# Fitting a minibinder to ribosomal protein eL33

A surface that mixes oily side chains with charged ones poses two problems at once: a binder has to cover the nonpolar groups, and it has to leave nearby charges with either water or a partner. This site on the large ribosomal subunit protein eL33 from Nanoarchaeota is such a surface, with leucines, isoleucines and phenylalanines lying among many lysines.

Target sequence: MKGIVINYQRGRHTIYPNRIIVKFEGIKSKEEAGKLIGKKVLWISPGKRKFFIGKIVGTHGNKGNVRVLFKKGLPGQIINDVVFLIEDINKLKELKEKLKEAKDINQVRKILFSFFN

The starting design is an 85-residue minibinder that meets the site with two helices.

Starting sequence: DFLEEFLELIENFLDILEEMAEDGASERMFRNMRQLTELLLDVFEDRIERAESRREKRYYRRELRIERRRLRRIRRMYRRIIASQ

Predicted structure:
């Protein structure tokens, strides 16, 4: 399942750079968003150098958005970027065969993205 | 260089696993990411064996052993953390 990062979470006078608001595909209500609490979220930074993992810690608003907490502050490049909900990874053998044929790291990144989708 | 970039990817996944272990992630979630990381290590090994240079193969085989040892340490750490819960 993929989602789009809306923005950093904000307080009254501060921005929490390790906390983001995410809209996941198909999650349209607070009730549905609440079912995602506790799940892990993956972000792959541009340039294919860093994977970041966060945890869904709460809902945000009534339209299905979630709050995701990371251990580290996130670069602004994450805003409007795609993140993935970590679920059961099926077809690991198929993934392995595709990765064996990748010609560069950009292809490896694309293949991994397709499997988290 | 593809092998060096792939090694960096593996190290990043190991960093993620280590964070998940420290946080006491669920066994299911940790297992899923561990299996993916093991798959990446297997692919990396396959790519090392395709390299034409014997010097390059020897270098990355050593790096692969280091990364596999790190994975074993992370798994042991995780087991201790969840057992203390």
């Amino acid at each position: 399942m993929k989602g789009i990062v809306i923005n950093y979470q904000r307080g009254r006078h501060t921005i929490y750079p390790n906390r983001i608001i995410v809209k996941f595909e198909g999650i349209k209500s607070k009730e549905e968003a609440g079912k995602l609490i506790g799940k892990k979220v993956l972000w792959i930074s541009p340039g294919k150098r860093k994977f970041f993992i966060g945890k869904i810690v709460g809902t945000h608003g009534n339209k299905g958005n979630v709050r995701v907490l990371f251990k580290k502050g996130l670069p602004g490049q994450i805003i409007n970027d795609v993140v993935f909900l970590i679920e059961d990874i099926n077809k690991l053998k198929e993934l392995k065969e595709k990765l064996k044929e990748a010609k560069d790291i950009n292809q490896v990144r694309k293949i991994l993205f397709s499997f988290f989708n | 260089d593809f092998l060096e970039e792939f090694l960096e990817l593996i190290e990043n996944f190991l960093d993620i696993l280590e964070e998940m272990a420290e946080d006491g992630a669920s066994e299911r979630m940790f297992r899923n990411m561990r299996q993916l990381t093991e798959l990446l290590l297997d692919v990396f090994e396959d790519r090392i064996e395709r390299a034409e240079s014997r010097r390059e193969k020897r270098y990355y085989r050593r790096e692969l052993r280091i990364e596999r040892r790190r994975l074993r340490r992370i798994r042991r750490m995780y087991r201790r953390i969840i057992a203390s819960q």

All structures and binding outcomes here are computed, and none has been measured. Each variant carries one substitution in the binder and is compared with the reference, the best design up to that point.

## Nonpolar positions on the two helices

The first variant changes Leu36 to Arg, and the predicted effect is severely detrimental. Leu36, in helix 2, rests against the target's Ile89 and Phe116. With arginine, the binder cannot be placed reliably, probably because this oily patch offers nothing to compensate a buried charge.

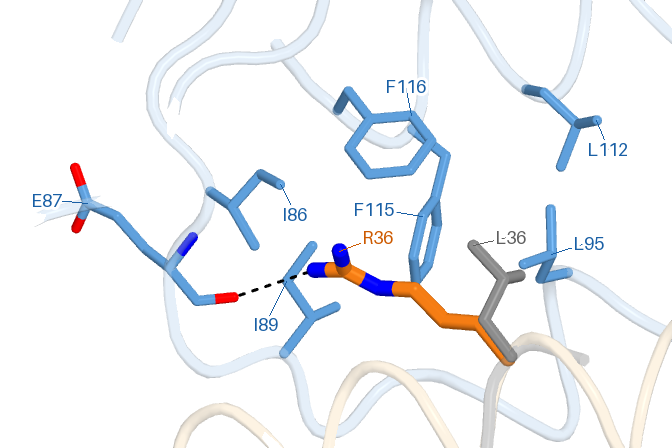
Leu36 to Arg, with the old side chain in gray, the new one in orange and target residues, including Ile89 and Phe116, in blue. Throughout, dashed lines are the polar contacts of just the one model drawn; the text counts only contacts that most of the models share.

Changing Leu9 to Tyr in helix 1 gives a stronger predicted binder than the reference. Leucine touches only the target's Phe51, whereas tyrosine also reaches its Lys50, Ile105, Val108 and Leu112. The larger ring appears to bridge a target loop and helix, outweighing losses elsewhere that include a hydrogen bond from the binder's Asn12. This variant becomes the reference.

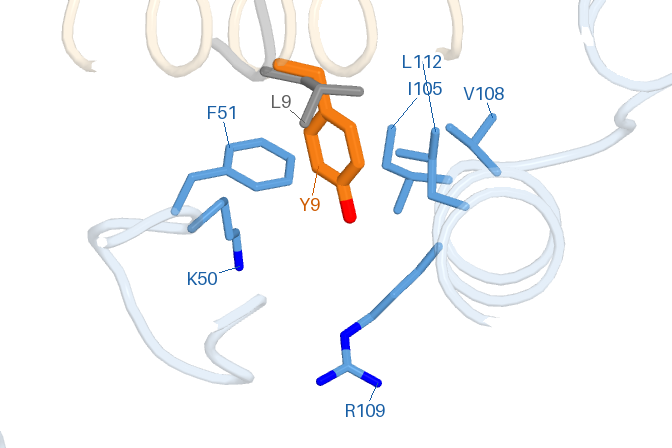
Leu9 to Tyr among target residues including Phe51, Ile105, Val108 and Leu112.

With Val43 changed to Ala, modelled binding is far weaker. This helix 2 valine sits against the target's Lys96 and Leu99, and the alanine variant has no dependable binding geometry. Removing two methyl groups may leave too little side chain to support the helix here.

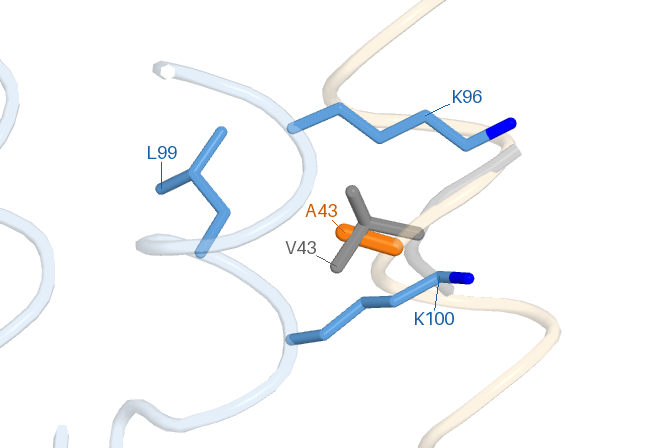
Val43 to Ala beside the target's Lys96, Leu99 and Lys100.

The prediction places Phe13 to Val, in helix 1, below the reference. Both side chains touch the target's Phe51, but valine presumably covers that ring less fully than another aromatic can. Farther off, the binder's Arg47 loses a hydrogen bond to the target backbone.

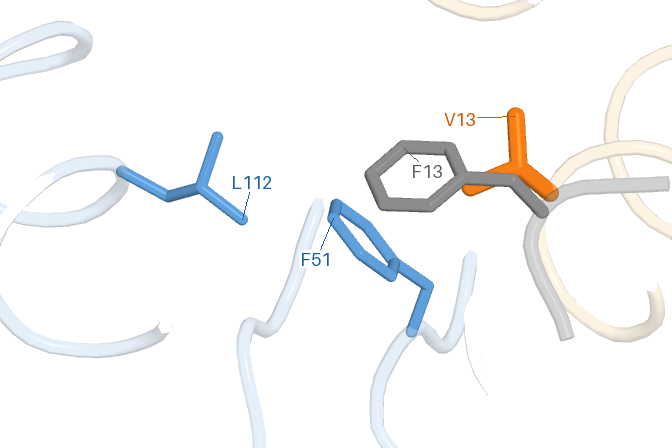
Phe13 to Val beside the target's Phe51 and Leu112.

## A charge pair and the target's strands

Asp42 to Arg is predicted to be highly detrimental. Aspartate forms a salt bridge from helix 2 to the target's Lys96, while the arginine variant yields no trustworthy complex. The likely cause is that an attraction has become a repulsion between positive charges.

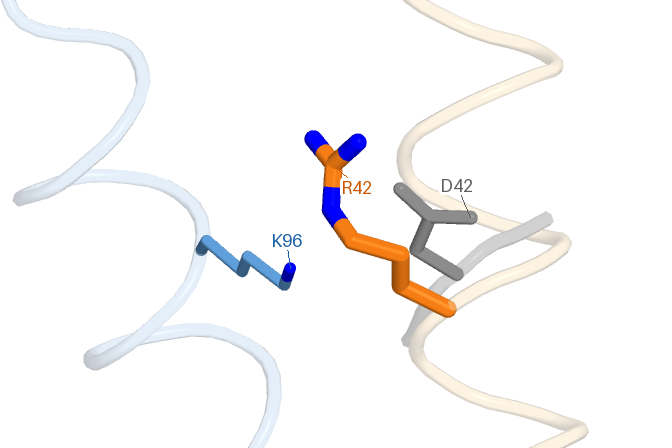
Asp42 to Arg near the target's Lys96, with the variant laid onto the earlier design's pose.

With Ile16 changed to Thr, the design is expected to bind worse. Isoleucine in helix 1 spans the target's Phe51 and its strand residue Ile53, but threonine keeps only Ile53. The binder's Met20 and Met29 lose contacts too, suggesting that a smaller, more polar residue loosens the surrounding nonpolar cluster.

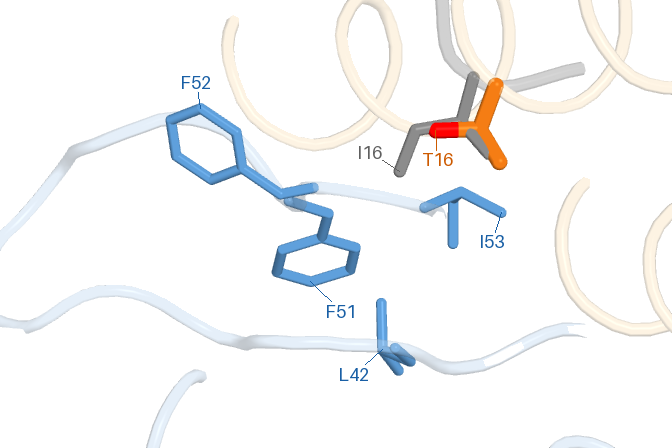
Ile16 to Thr with the target's Leu42, Phe51, Phe52 and Ile53.

Met29 to Phe, in helix 2, makes a worse predicted binder. The ring keeps methionine's contacts with the target's Lys40 and Ile86 and adds Ile53. However, the binder's Met20 comes off Ile53 and its Met33 comes off Ile86. A rigid ring may win its new contact by crowding neighbours that flexible methionine accommodates.

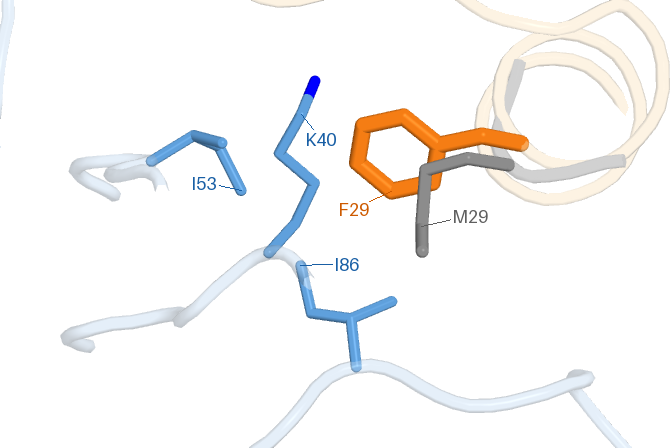
Met29 to Phe with the target's Lys40, Ile53 and Ile86.

## Along the target's helices

When Leu39 is changed to Phe, computed binding is weaker than for the reference. From helix 2, leucine lies against the target's Leu92, Leu95 and Lys96. Phenylalanine shifts to Lys96 and Leu99, and the salt bridge from the binder's Asp42 disappears. The ring seems too bulky for this spot.

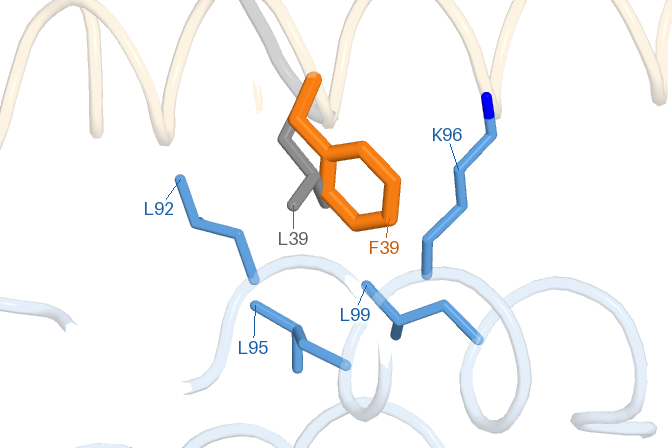
Leu39 to Phe facing the target's Leu92, Leu95, Lys96 and Leu99.

Leu39 to Val ranks above the reference in predicted binding. Valine gives up the target's Leu95 but keeps Leu92 and Lys96. The binder's Asp42 now also packs against that lysine, and its Phe2 regains the target's Ile105. Together with the phenylalanine result, this suggests that a compact side chain lets the helices settle together. Val39 joins Tyr9 in the reference.

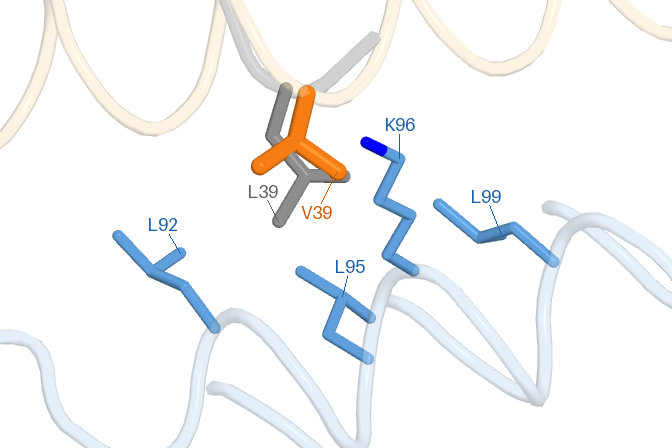
Leu39 to Val facing the target's Leu92, Leu95, Lys96 and Leu99.

Changing Phe6 to Glu gives predicted binding comparable to the reference. Phenylalanine, early in helix 1, contacts the target's Val108, whereas glutamate only grazes its Ile105. The charge can probably stay in water, and new contacts from the binder's Phe2 to the target's Ala102 and Lys103 may offset the loss. The reference keeps Phe6.

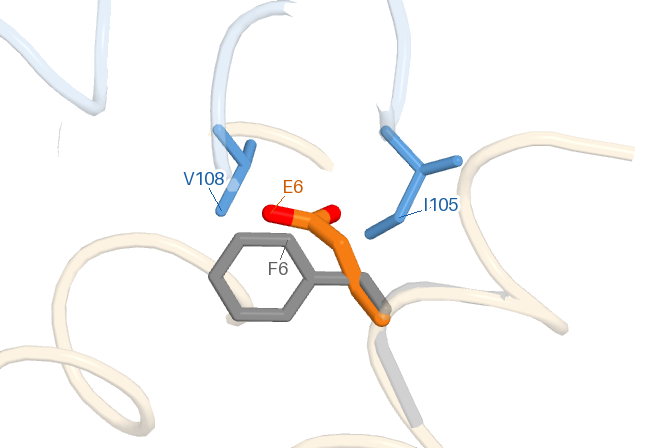
Phe6 to Glu near the target's Ile105 and Val108.

With Val43 changed to Leu, the design is expected to bind much worse. In the current reference, valine touches the target's Lys96, Leu99 and Lys100. Leucine keeps only Leu99, and the binder's Asp42 and Asp46 lose their packing against those lysines. Since alanine also fares badly, the position appears to need valine's particular size and shape.

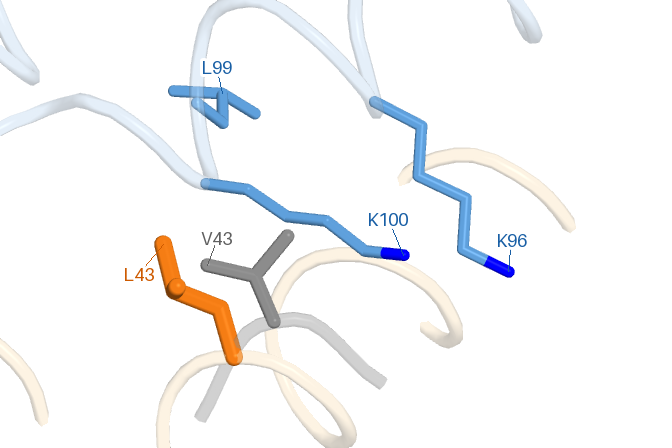
Val43 to Leu beside the target's Lys96, Leu99 and Lys100.

Leu36 to Val brings essentially no change in predicted binding. Valine retains the target's Ile89 and Phe116 and adds Phe115, while the binder's Met33 also reaches Phe116. These extra contacts bring no evident advantage, and Leu36 stays.

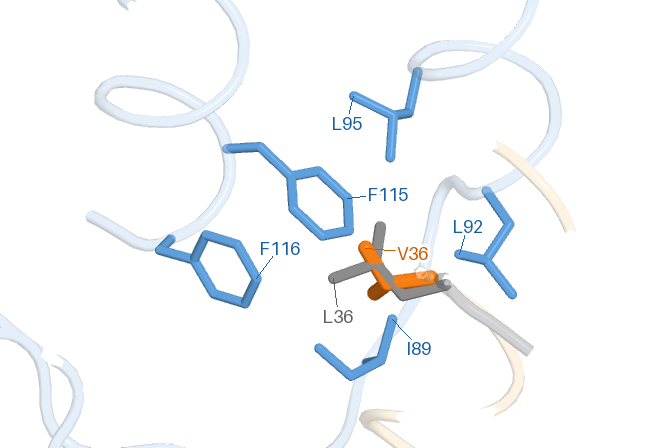
Leu36 to Val with target residues including Ile89, Phe115 and Phe116.

For Tyr9 to Glu, the computed effect is strongly detrimental. Tyrosine lies among the target's Phe51, Ile105, Val108 and Leu112, and with glutamate no reliable arrangement of the complex emerges. Unlike position 6, this position probably forces the carboxylate into nonpolar surroundings, on top of losing the ring's packing.

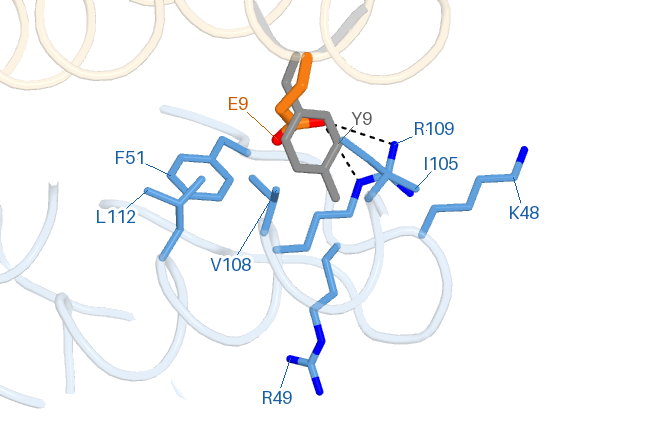
Tyr9 to Glu among target residues including Phe51, Ile105, Val108 and Leu112.

## Helix 1 and the loop lysines

Changing Glu19 to Lys gives a far weaker predicted binder. Both side chains lie against the target's Lys71, but lysine brings a like charge close to it. Repulsion is the plausible explanation, although the binder's Met20 and Arg47 also lose contacts.

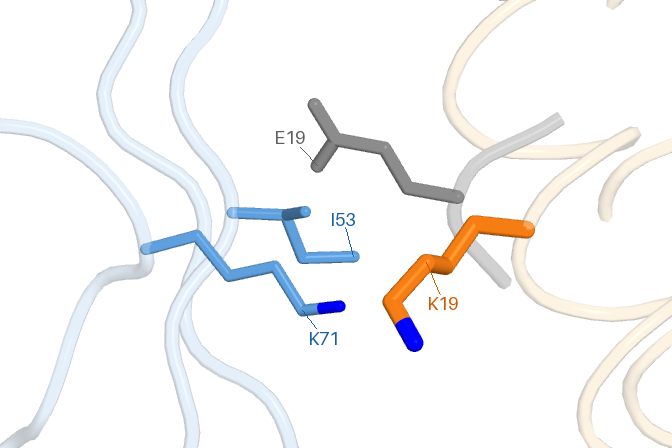
Glu19 to Lys with the target's Ile53 and Lys71.

With Glu5 changed to Asp, modelled binding is far stronger than for the reference. Either acid forms a salt bridge with the target's Lys48 and touches its Ile105, though aspartate no longer packs along the lysine. Elsewhere, the binder's Phe13 gains the target's Leu112, and its Phe2 trades Ile105 for Lys103. A shorter acid may hold the charge pair with less flexibility to lose, but the contacts do not readily explain so large a gain. Asp5 is carried into the reference.

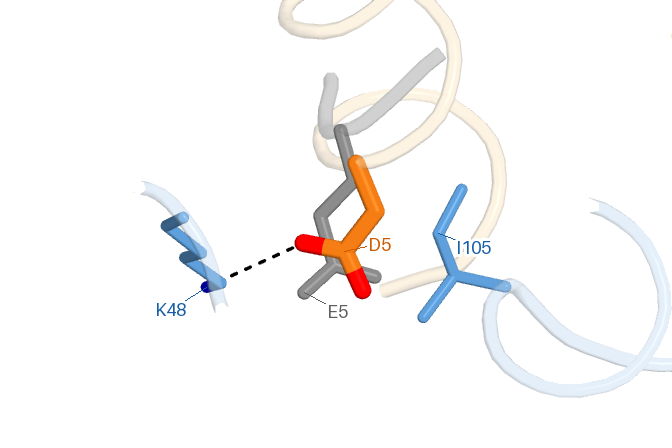
Glu5 to Asp with the target's Lys48 and Ile105.

## The middle of helix 2

Made on the reference containing Asp5, Leu36 to Val ranks far below it in predicted binding. Leucine here touches only the target's Phe116, while valine again reaches Ile89, Phe115 and Phe116. The binder's Asn12 loses its hydrogen bond to the backbone of the target's Phe51, which may contribute but hardly explains the size of the drop. A substitution that is neutral in one design can be costly in a nearly identical one, and Leu36 is retained.

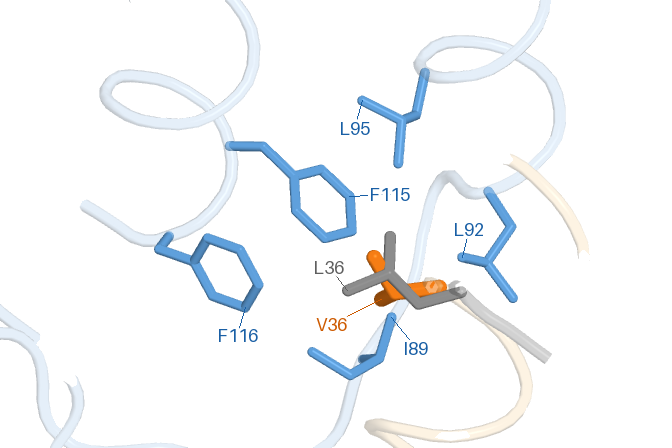
Leu36 to Val with the target's Ile89, Leu92, Leu95, Phe115 and Phe116.

## The whole interface

The best design combines Glu5 to Asp, Leu9 to Tyr and Leu39 to Val. It is predicted to bind far better than the starting design, and its interface is modelled with confidence.

Final sequence: DFLEDFLEYIENFLDILEEMAEDGASERMFRNMRQLTEVLLDVFEDRIERAESRREKRYYRRELRIERRRLRRIRRMYRRIIASQ

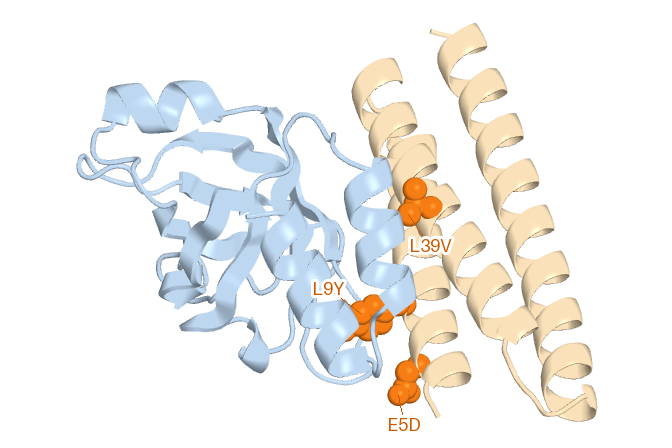
The final complex, with the target in pale blue, the binder in pale orange and the substituted side chains Asp5, Tyr9 and Val39 as orange spheres.

On helix 1, the predictions favor broad nonpolar coverage. Tyrosine at binder position 9 spans the target's Phe51 and the helix bearing Ile105, Val108 and Leu112, while the binder's Phe13 and Ile16 extend the cover toward the target's Ile53. Smaller replacements at these positions are disfavored, whereas position 6 tolerates glutamate.

On helix 2, they favor a close fit over added bulk: methionine at 29, leucine at 36, and valine at both 39 and 43. Around this core, they favor acids facing the target's lysines, with the binder's Asp5 at Lys48, its Glu19 at Lys71 and its Asp42 at Lys96. They argue against positive charge at binder positions 19, 36 and 42, glutamate at 9, phenylalanine at 29 or 39, and either shrinking or enlarging Val43.